The target is a Uma2 family endonuclease from Dyadobacter.

Target sequence: MYLGSWLLQKGIKGKVFDSSAGFTLPNSAVRSPDFSWIRLEKWAALPGNDKEKFAHICPDFVIEVRSKSDSVKFLKNKMQEYVENGCELSWLIDRFNQKVYIYQPDLPVIEHHHFDFQLSGEPLFPGFEINLHEIENS

Starting minibinder: GKKLSGSEAAKALAKFERRKKYLIAYLENYARNNGGDKDALKAVEQIKSLTMEELDEFIELWSELQKLREALGQSFVSPLEALEKYNEVQAERQ

Backbone model:
Amino acid sequence: MYLGSWLLQKGIKGKVFDSSAGFTLPNSAVRSPDFSWIRLEKWAALPGNDKEKFAHICPDFVIEVRSKSDSVKFLKNKMQEYVENGCELSWLIDRFNQKVYIYQPDLPVIEHHHFDFQLSGEPLFPGFEINLHEIENS
Amino acid sequence: GKKLSGSEAAKALAKFERRKKYLIAYLENYARNNGGDKDALKAVEQIKSLTMEELDEFIELWSELQKLREALGQSFVSPLEALEKYNEVQAERQ
Repeated sequence: MYLGSWLLQKGIKGKVFDSSAGFTLPNSAVRSPDFSWIRLEKWAALPGNDKEKFAHICPDFVIEVRSKSDSVKFLKNKMQEYVENGCELSWLIDRFNQKVYIYQPDLPVIEHHHFDFQLSGEPLFPGFEINLHEIENS
Repeated sequence: GKKLSGSEAAKALAKFERRKKYLIAYLENYARNNGGDKDALKAVEQIKSLTMEELDEFIELWSELQKLREALGQSFVSPLEALEKYNEVQAERQ
């Protein structure tokens, strides 16, 4: 929720969802990311009935935060699935191993092995950076 | 020869610009967090100068290195490390 306010404060327009929302991806998988964002024009193009539940759309931006019960491998596969199905930027945050994995279409995965850096939203969110502690504190 | 429609050319250019922009942002951030690392700053300038074909070639090499490292249970290949390898390959072609 605070991340959605952050995007709006930076003038980044779109629909924000928490883990209560689900999406039917082009490959027919149904996923509920911890955080997702869909650019306004893409969301507006959906039929109204599709917006009600499990919209047939892949979010443009996804964040998954690893819970203790999640395997890193399972989450990595899910993050790769998002980008293969149209997601433009995905972050996997593993606070147990102090790692962040950044997925983008057509680029190898970028890994950060500590949390002392500003996480960039480029190129999807020009000029946007966020401290990971701000994500954890919201 | 590849023949691209105007729409396909625009998408390819947008993809090229997006990839380049992200790599530059990553390397600039890395340099800032590592005392103005000179190799990272040189890498920024190199990435800026790559043509579309050169960037595609670099990304493909990086992806191959990453797959190899994963198959061997080894560590992540950073953009700096990948660029070093790319430069070695280009030098061997001469």

All structures and binding outcomes here are computed estimates, and none has been measured.

The binder's N33, on helix 1, only grazes the target's F117. Does N33→Q confer improved recognition of the target?

Prediction: Yes, recognition improves greatly. Q33 packs against the target's F117 and Q118 and hydrogen-bonds to the Q118 backbone, probably because the extra methylene brings its amide within reach. Elsewhere, a salt bridge to the target's D106 passes from binder K15 to R18. This variant becomes the baseline, the design on which further mutations are made.

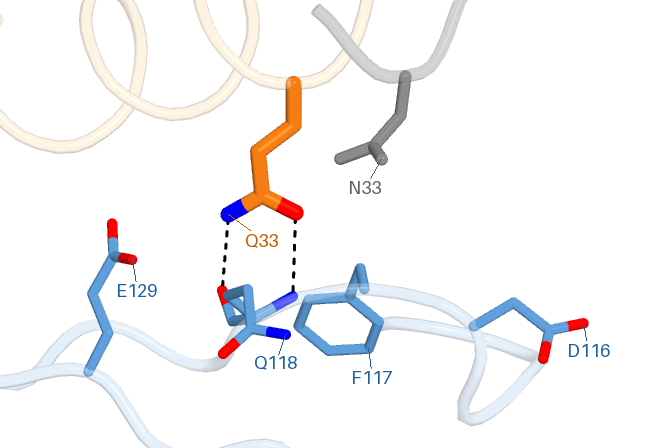
N33→Q near target F117 and Q118, with the old side chain gray, the new one orange and target residues blue. Here and below, any dashes link polar atoms that lie close in one sampled model; the discussion ignores those that don't recur across predictions.

Binder R19, on helix 1, touches the target's D106 and L107 and hydrogen-bonds to the D106 backbone. Binder F76, in a loop, rests on target E111 and H113. Suppose R19→Q + F76→A were introduced. What would happen to binding?

Prediction: It would likely improve. Q19 preserves the arginine's contacts, while A76 leaves H113 but forms a backbone hydrogen bond to E111. Shedding the ring may let the loop settle, though neither mutation can be credited alone. Both join the baseline.

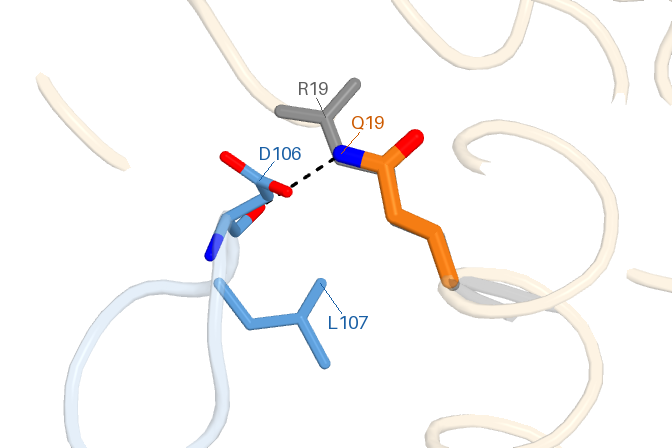
R19→Q beside target D106 and L107.

Binder Y22, on helix 1, hydrogen-bonds to the target's E88 and packs against Q104 and P123. Would the Y22→F variant be a stronger or a weaker candidate for binding?

Prediction: Neither; it seems equivalent. F22 cannot bond to E88 but adds contacts with target I102, L107 and I110, which may offset the loss. The baseline keeps Y22.

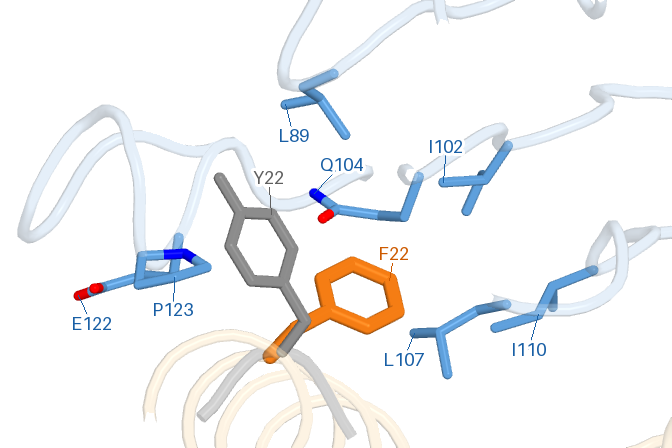
Y22→F among target I102, Q104, L107, I110 and P123.

Binder Q19 lies against the target's D106 and L107, bonding to the D106 backbone. Does Q19→N improve recognition?

Prediction: No, recognition worsens. N19 retains only the L107 contact. Arginine and glutamine both reach the D106 backbone, so asparagine is probably too short. Q19 stays.

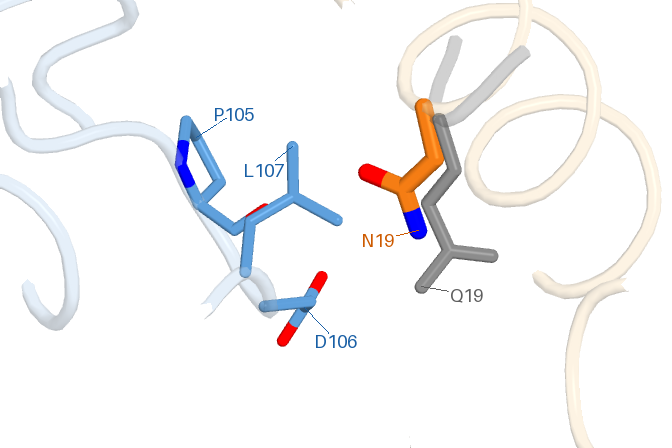
Q19→N beside target P105, D106 and L107.

Binder L23, on helix 1, packs against the target's L107. Suppose L23→D were introduced. What would happen to binding?

Prediction: It would probably weaken sharply. No reliable bound arrangement emerges, so there are no new contacts to inspect. Burying a carboxylate against leucine is presumably costly. L23 is retained.

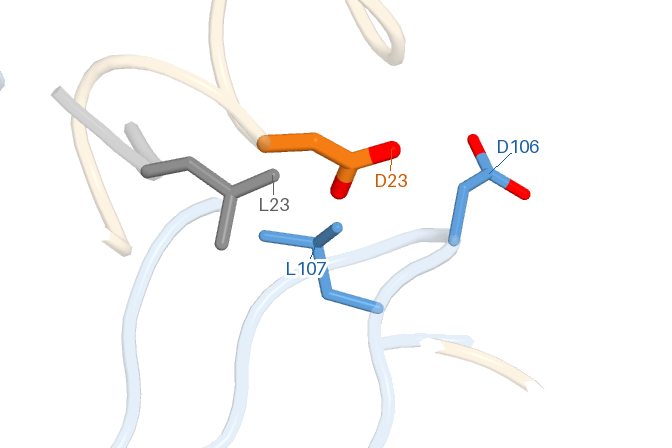
L23→D overlaid on the baseline's pose, near target D106 and L107.

Binder W62, on helix 3, covers the target's P108 and I110. Would W62→V make a stronger or a weaker candidate?

Prediction: Much weaker, it seems. V62 reaches only P108, and binder Y26 and Y22 lose their hydrogen bonds to target H112 and E88. The broad indole probably fills a space that valine cannot, supporting the surrounding contacts. W62 stays.

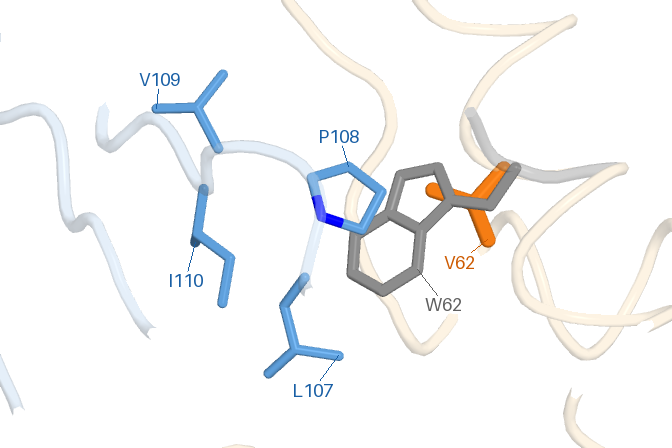
W62→V facing target P108 and I110.

Binder K21, on helix 1, touches the target's P123. Does K21→I improve recognition?

Prediction: No; recognition is essentially unaffected. I21 touches the same proline, suggesting that the lysine's carbon chain matters more than its charge. The baseline is unchanged.

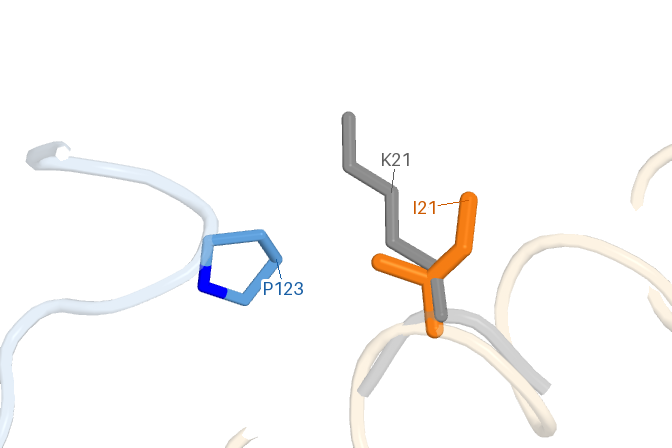
K21→I next to target P123.

Binder K15, on helix 1, rests on the target's D106, while binder A76 packs against target E111 and bonds to it through the backbone. Suppose K15→N + A76→G were introduced. What would happen to binding?

Prediction: It would probably weaken. N15 hardly reaches D106, and G76 keeps the backbone bond without the packing. Binder Y22 and Y26 also lose their hydrogen bonds to the target. Reduced contact or a floppier loop could be responsible, and neither mutation is kept.

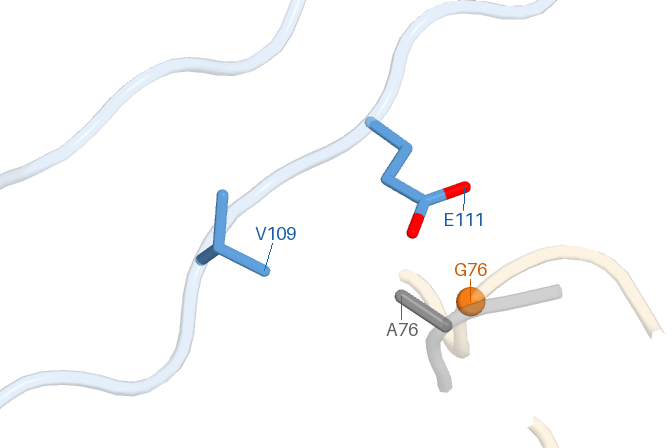
A76→G beside target V109 and E111.

Binder R18, on helix 1, forms a salt bridge with the target's D106. Would R18→Q make a stronger or a weaker candidate?

Prediction: Neither; it seems equivalent. Q18 packs against target P105 instead, and binder N29 gains a bond to the backbone of target Q118. The salt bridge appears replaceable, but the baseline keeps R18.

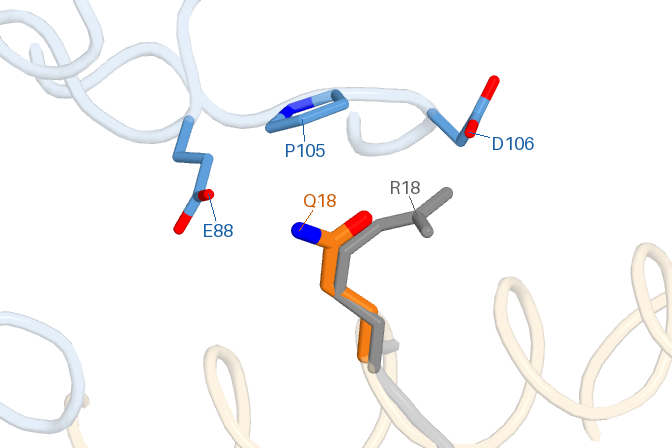
R18→Q near target E88, P105 and D106.

Starting again from that arginine, paired with the target's D106, does R18→Y improve recognition?

Prediction: No, recognition worsens greatly. Y18 packs on target P105 and hydrogen-bonds to Q104 and the E88 backbone, but binder Y22 loses its bond to E88, and binder Q66 its bond to the target's V109 backbone. Since glutamine is tolerated, lost charge is an unlikely explanation; the rigid ring may disturb the fit. R18 stays.

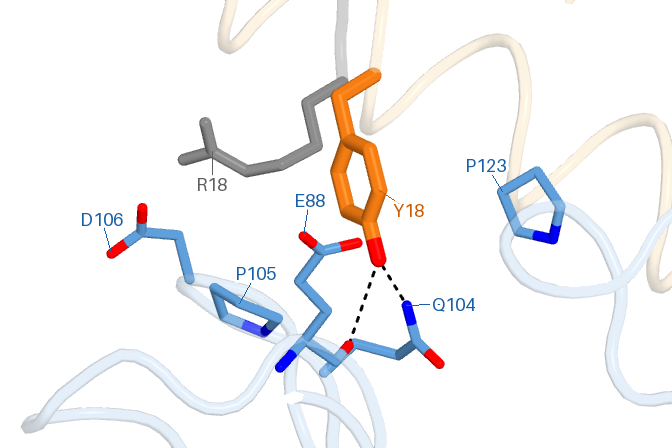
R18→Y among target E88, Q104, P105 and D106.

On helix 1, binder L23 meets the target's L107, and binder A25 sits against target E122 and P123. Suppose L23→E + A25→F were introduced. What would happen to binding?

Prediction: It would probably weaken drastically. The complex cannot be modelled with confidence. An acid at 23 may be enough, as L23→D suggests, although a ring at 25 could also crowd the target. Both are discarded.

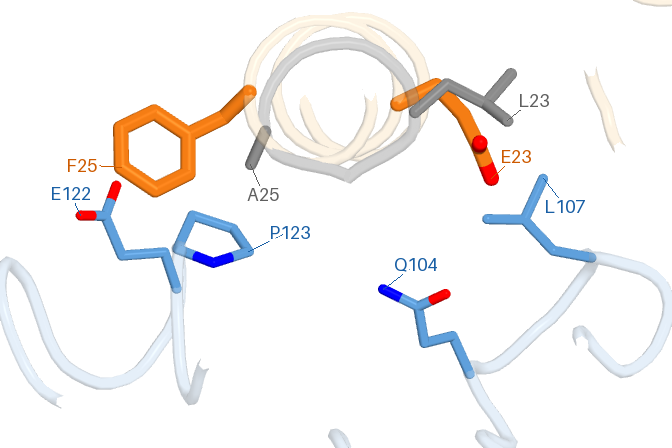
L23→E + A25→F overlaid on the baseline's pose, near target L107, E122 and P123.

Binder Q33 packs against the target's F117 and Q118 and bonds to the Q118 backbone, while binder A76 has its packing and backbone bond with target E111. Would Q33→R + A76→Q make a stronger or a weaker candidate?

Prediction: Weaker, it seems. R33 keeps the glutamine's contacts and adds a salt bridge to target E129, but Q76 loses the backbone bond, and binder N29 leaves target S120. These losses may outweigh the new charge pair, though the mutations' effects cannot be separated. The baseline stands.

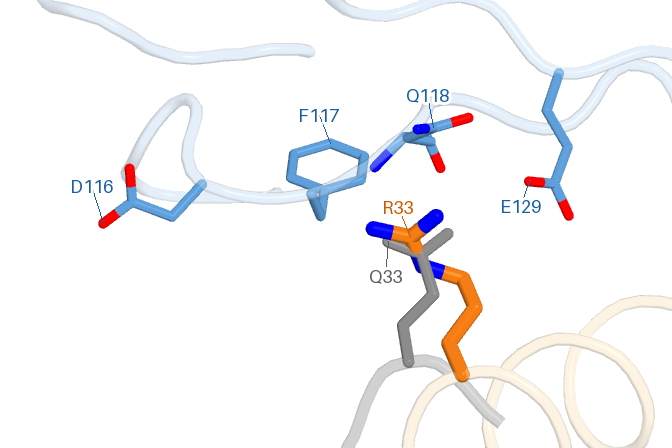
Q33→R near target F117, Q118 and E129.

Binder Y22 contacts the target's E88, Q104 and P123, and binder A76 contacts target E111. Does Y22→K + A76→T improve recognition?

Prediction: No, recognition worsens. K22 trades the E88 bond for one to the target's P105 backbone and adds packing on L107. T76 keeps the alanine's contacts and gains another hydrogen bond to E111. The contacts do not explain the decline, and neither mutation is kept.

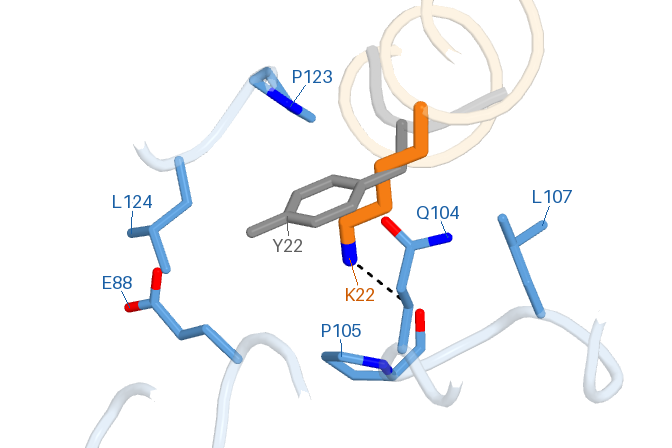
Y22→K among target E88, Q104, P105, L107 and P123.

Binder Y22 still bonds to the target's E88 and rests on Q104 and P123. Suppose Y22→N were introduced. What would happen to binding?

Prediction: It would likely improve. N22 touches only Q104, so the contacts offer no clear reason. A compact, neutral side chain may simply let the helix sit more comfortably. N22 joins the baseline.

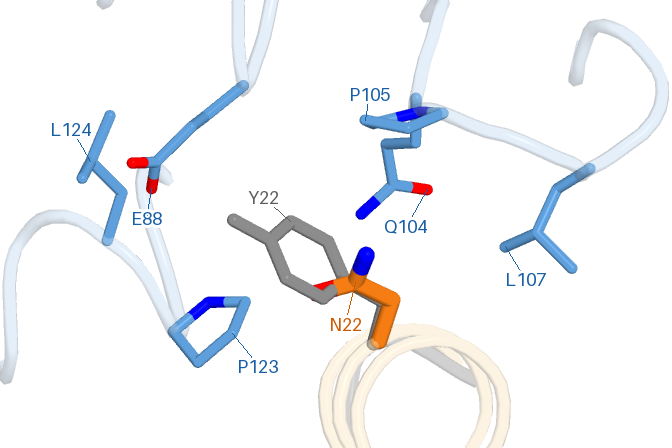
Y22→N near target E88, Q104 and P123.

Binder N22 now meets the target's Q104, and binder L23 meets target L107. Would N22→D + L23→Q make a stronger or a weaker candidate?

Prediction: Far weaker, it seems, with no dependable bound structure. Every polar replacement of L23 so far has gone this way, which points to the lost hydrophobic contact, although the new charge at 22 may contribute. Neither is carried forward.

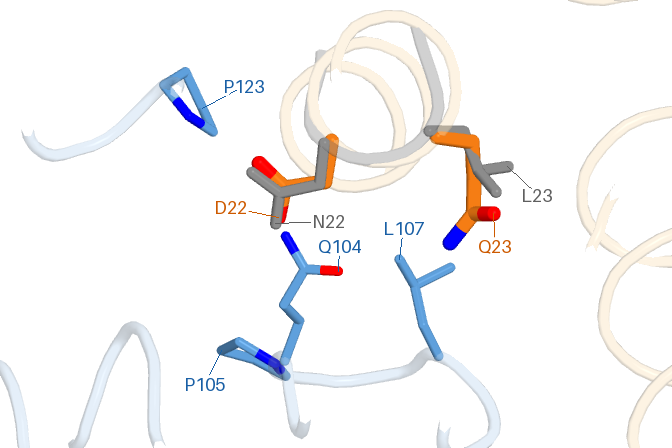
N22→D + L23→Q overlaid on the baseline's pose, near target Q104 and L107.

Binder K21 remains against the target's P123. Does K21→Q improve recognition?

Prediction: No; recognition is about the same. Q21 keeps the contact, as isoleucine does, so this position seems to tolerate varied chemistry. K21 stays.

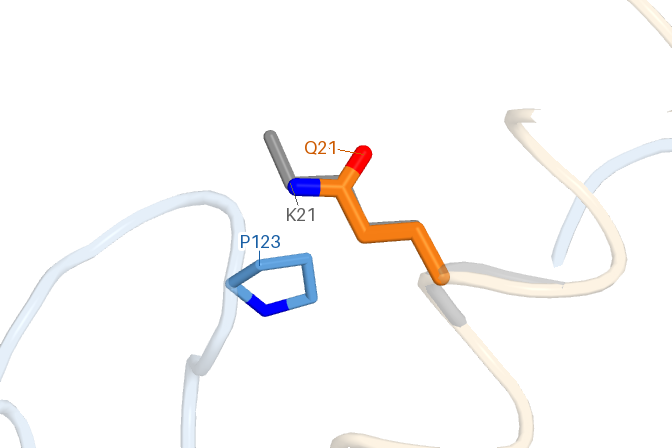
K21→Q next to target P123.

Binder Y26, on helix 1, packs against the target's I110 and H112 and hydrogen-bonds to H112. Binder I59, on helix 3, only brushes target D106, L107 and P108. Suppose Y26→F + I59→L were introduced. What would happen to binding?

Prediction: It would probably weaken. F26 keeps the packing but lacks the hydroxyl that bonds to H112, while L59 settles against L107. The missing bond is a plausible cause, though it is not tested alone. Both are dropped.

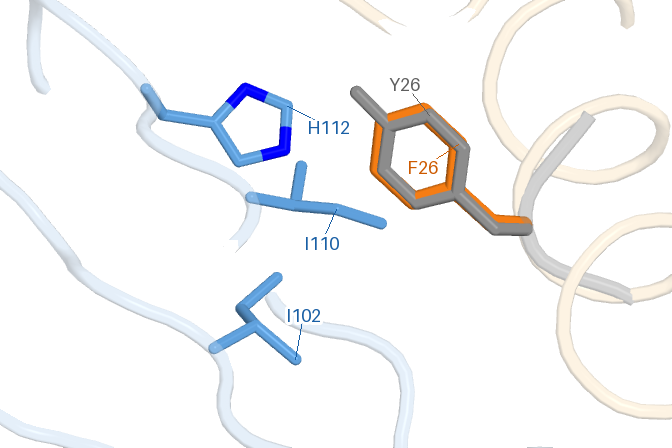
Y26→F beside target I102, I110 and H112.

The best design overall carries R19→Q + Y22→N + N33→Q + F76→A. Its interface is modelled with confidence, and it is predicted to bind far better than the starting design.

Final sequence: GKKLSGSEAAKALAKFERQKKNLIAYLENYARQNGGDKDALKAVEQIKSLTMEELDEFIELWSELQKLREALGQSAVSPLEALEKYNEVQAERQ

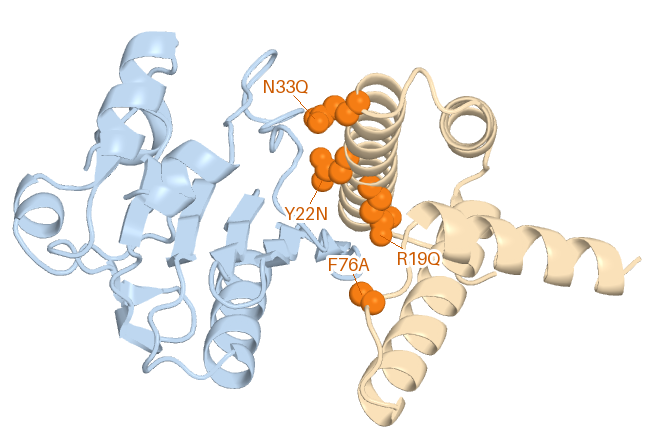
The final complex, with the target pale blue, the binder pale orange and the side chains that differ from the start as orange spheres.

For this target, the predictions favor hydrophobic cover over L107, P108 and I110, supplied by leucine at binder position 23 and tryptophan at 62. They also favor hydrogen bonds to the target's exposed backbone: glutamine at binder 19 reaches D106 and glutamine at 33 reaches Q118, whereas asparagine falls short at both. A compact amide suits binder 22. With less certainty, because the evidence comes from paired mutations, they favor tyrosine at binder 26 for its bond to target H112, and alanine at 76 beside target E111.

Binder position 21 is permissive, and 18 accepts arginine or glutamine. The predictions argue most strongly against an acidic or polar residue at 23, a small side chain such as valine at 62, and tyrosine at 18. Added hydrogen bonds or salt bridges do not by themselves ensure better predicted binding.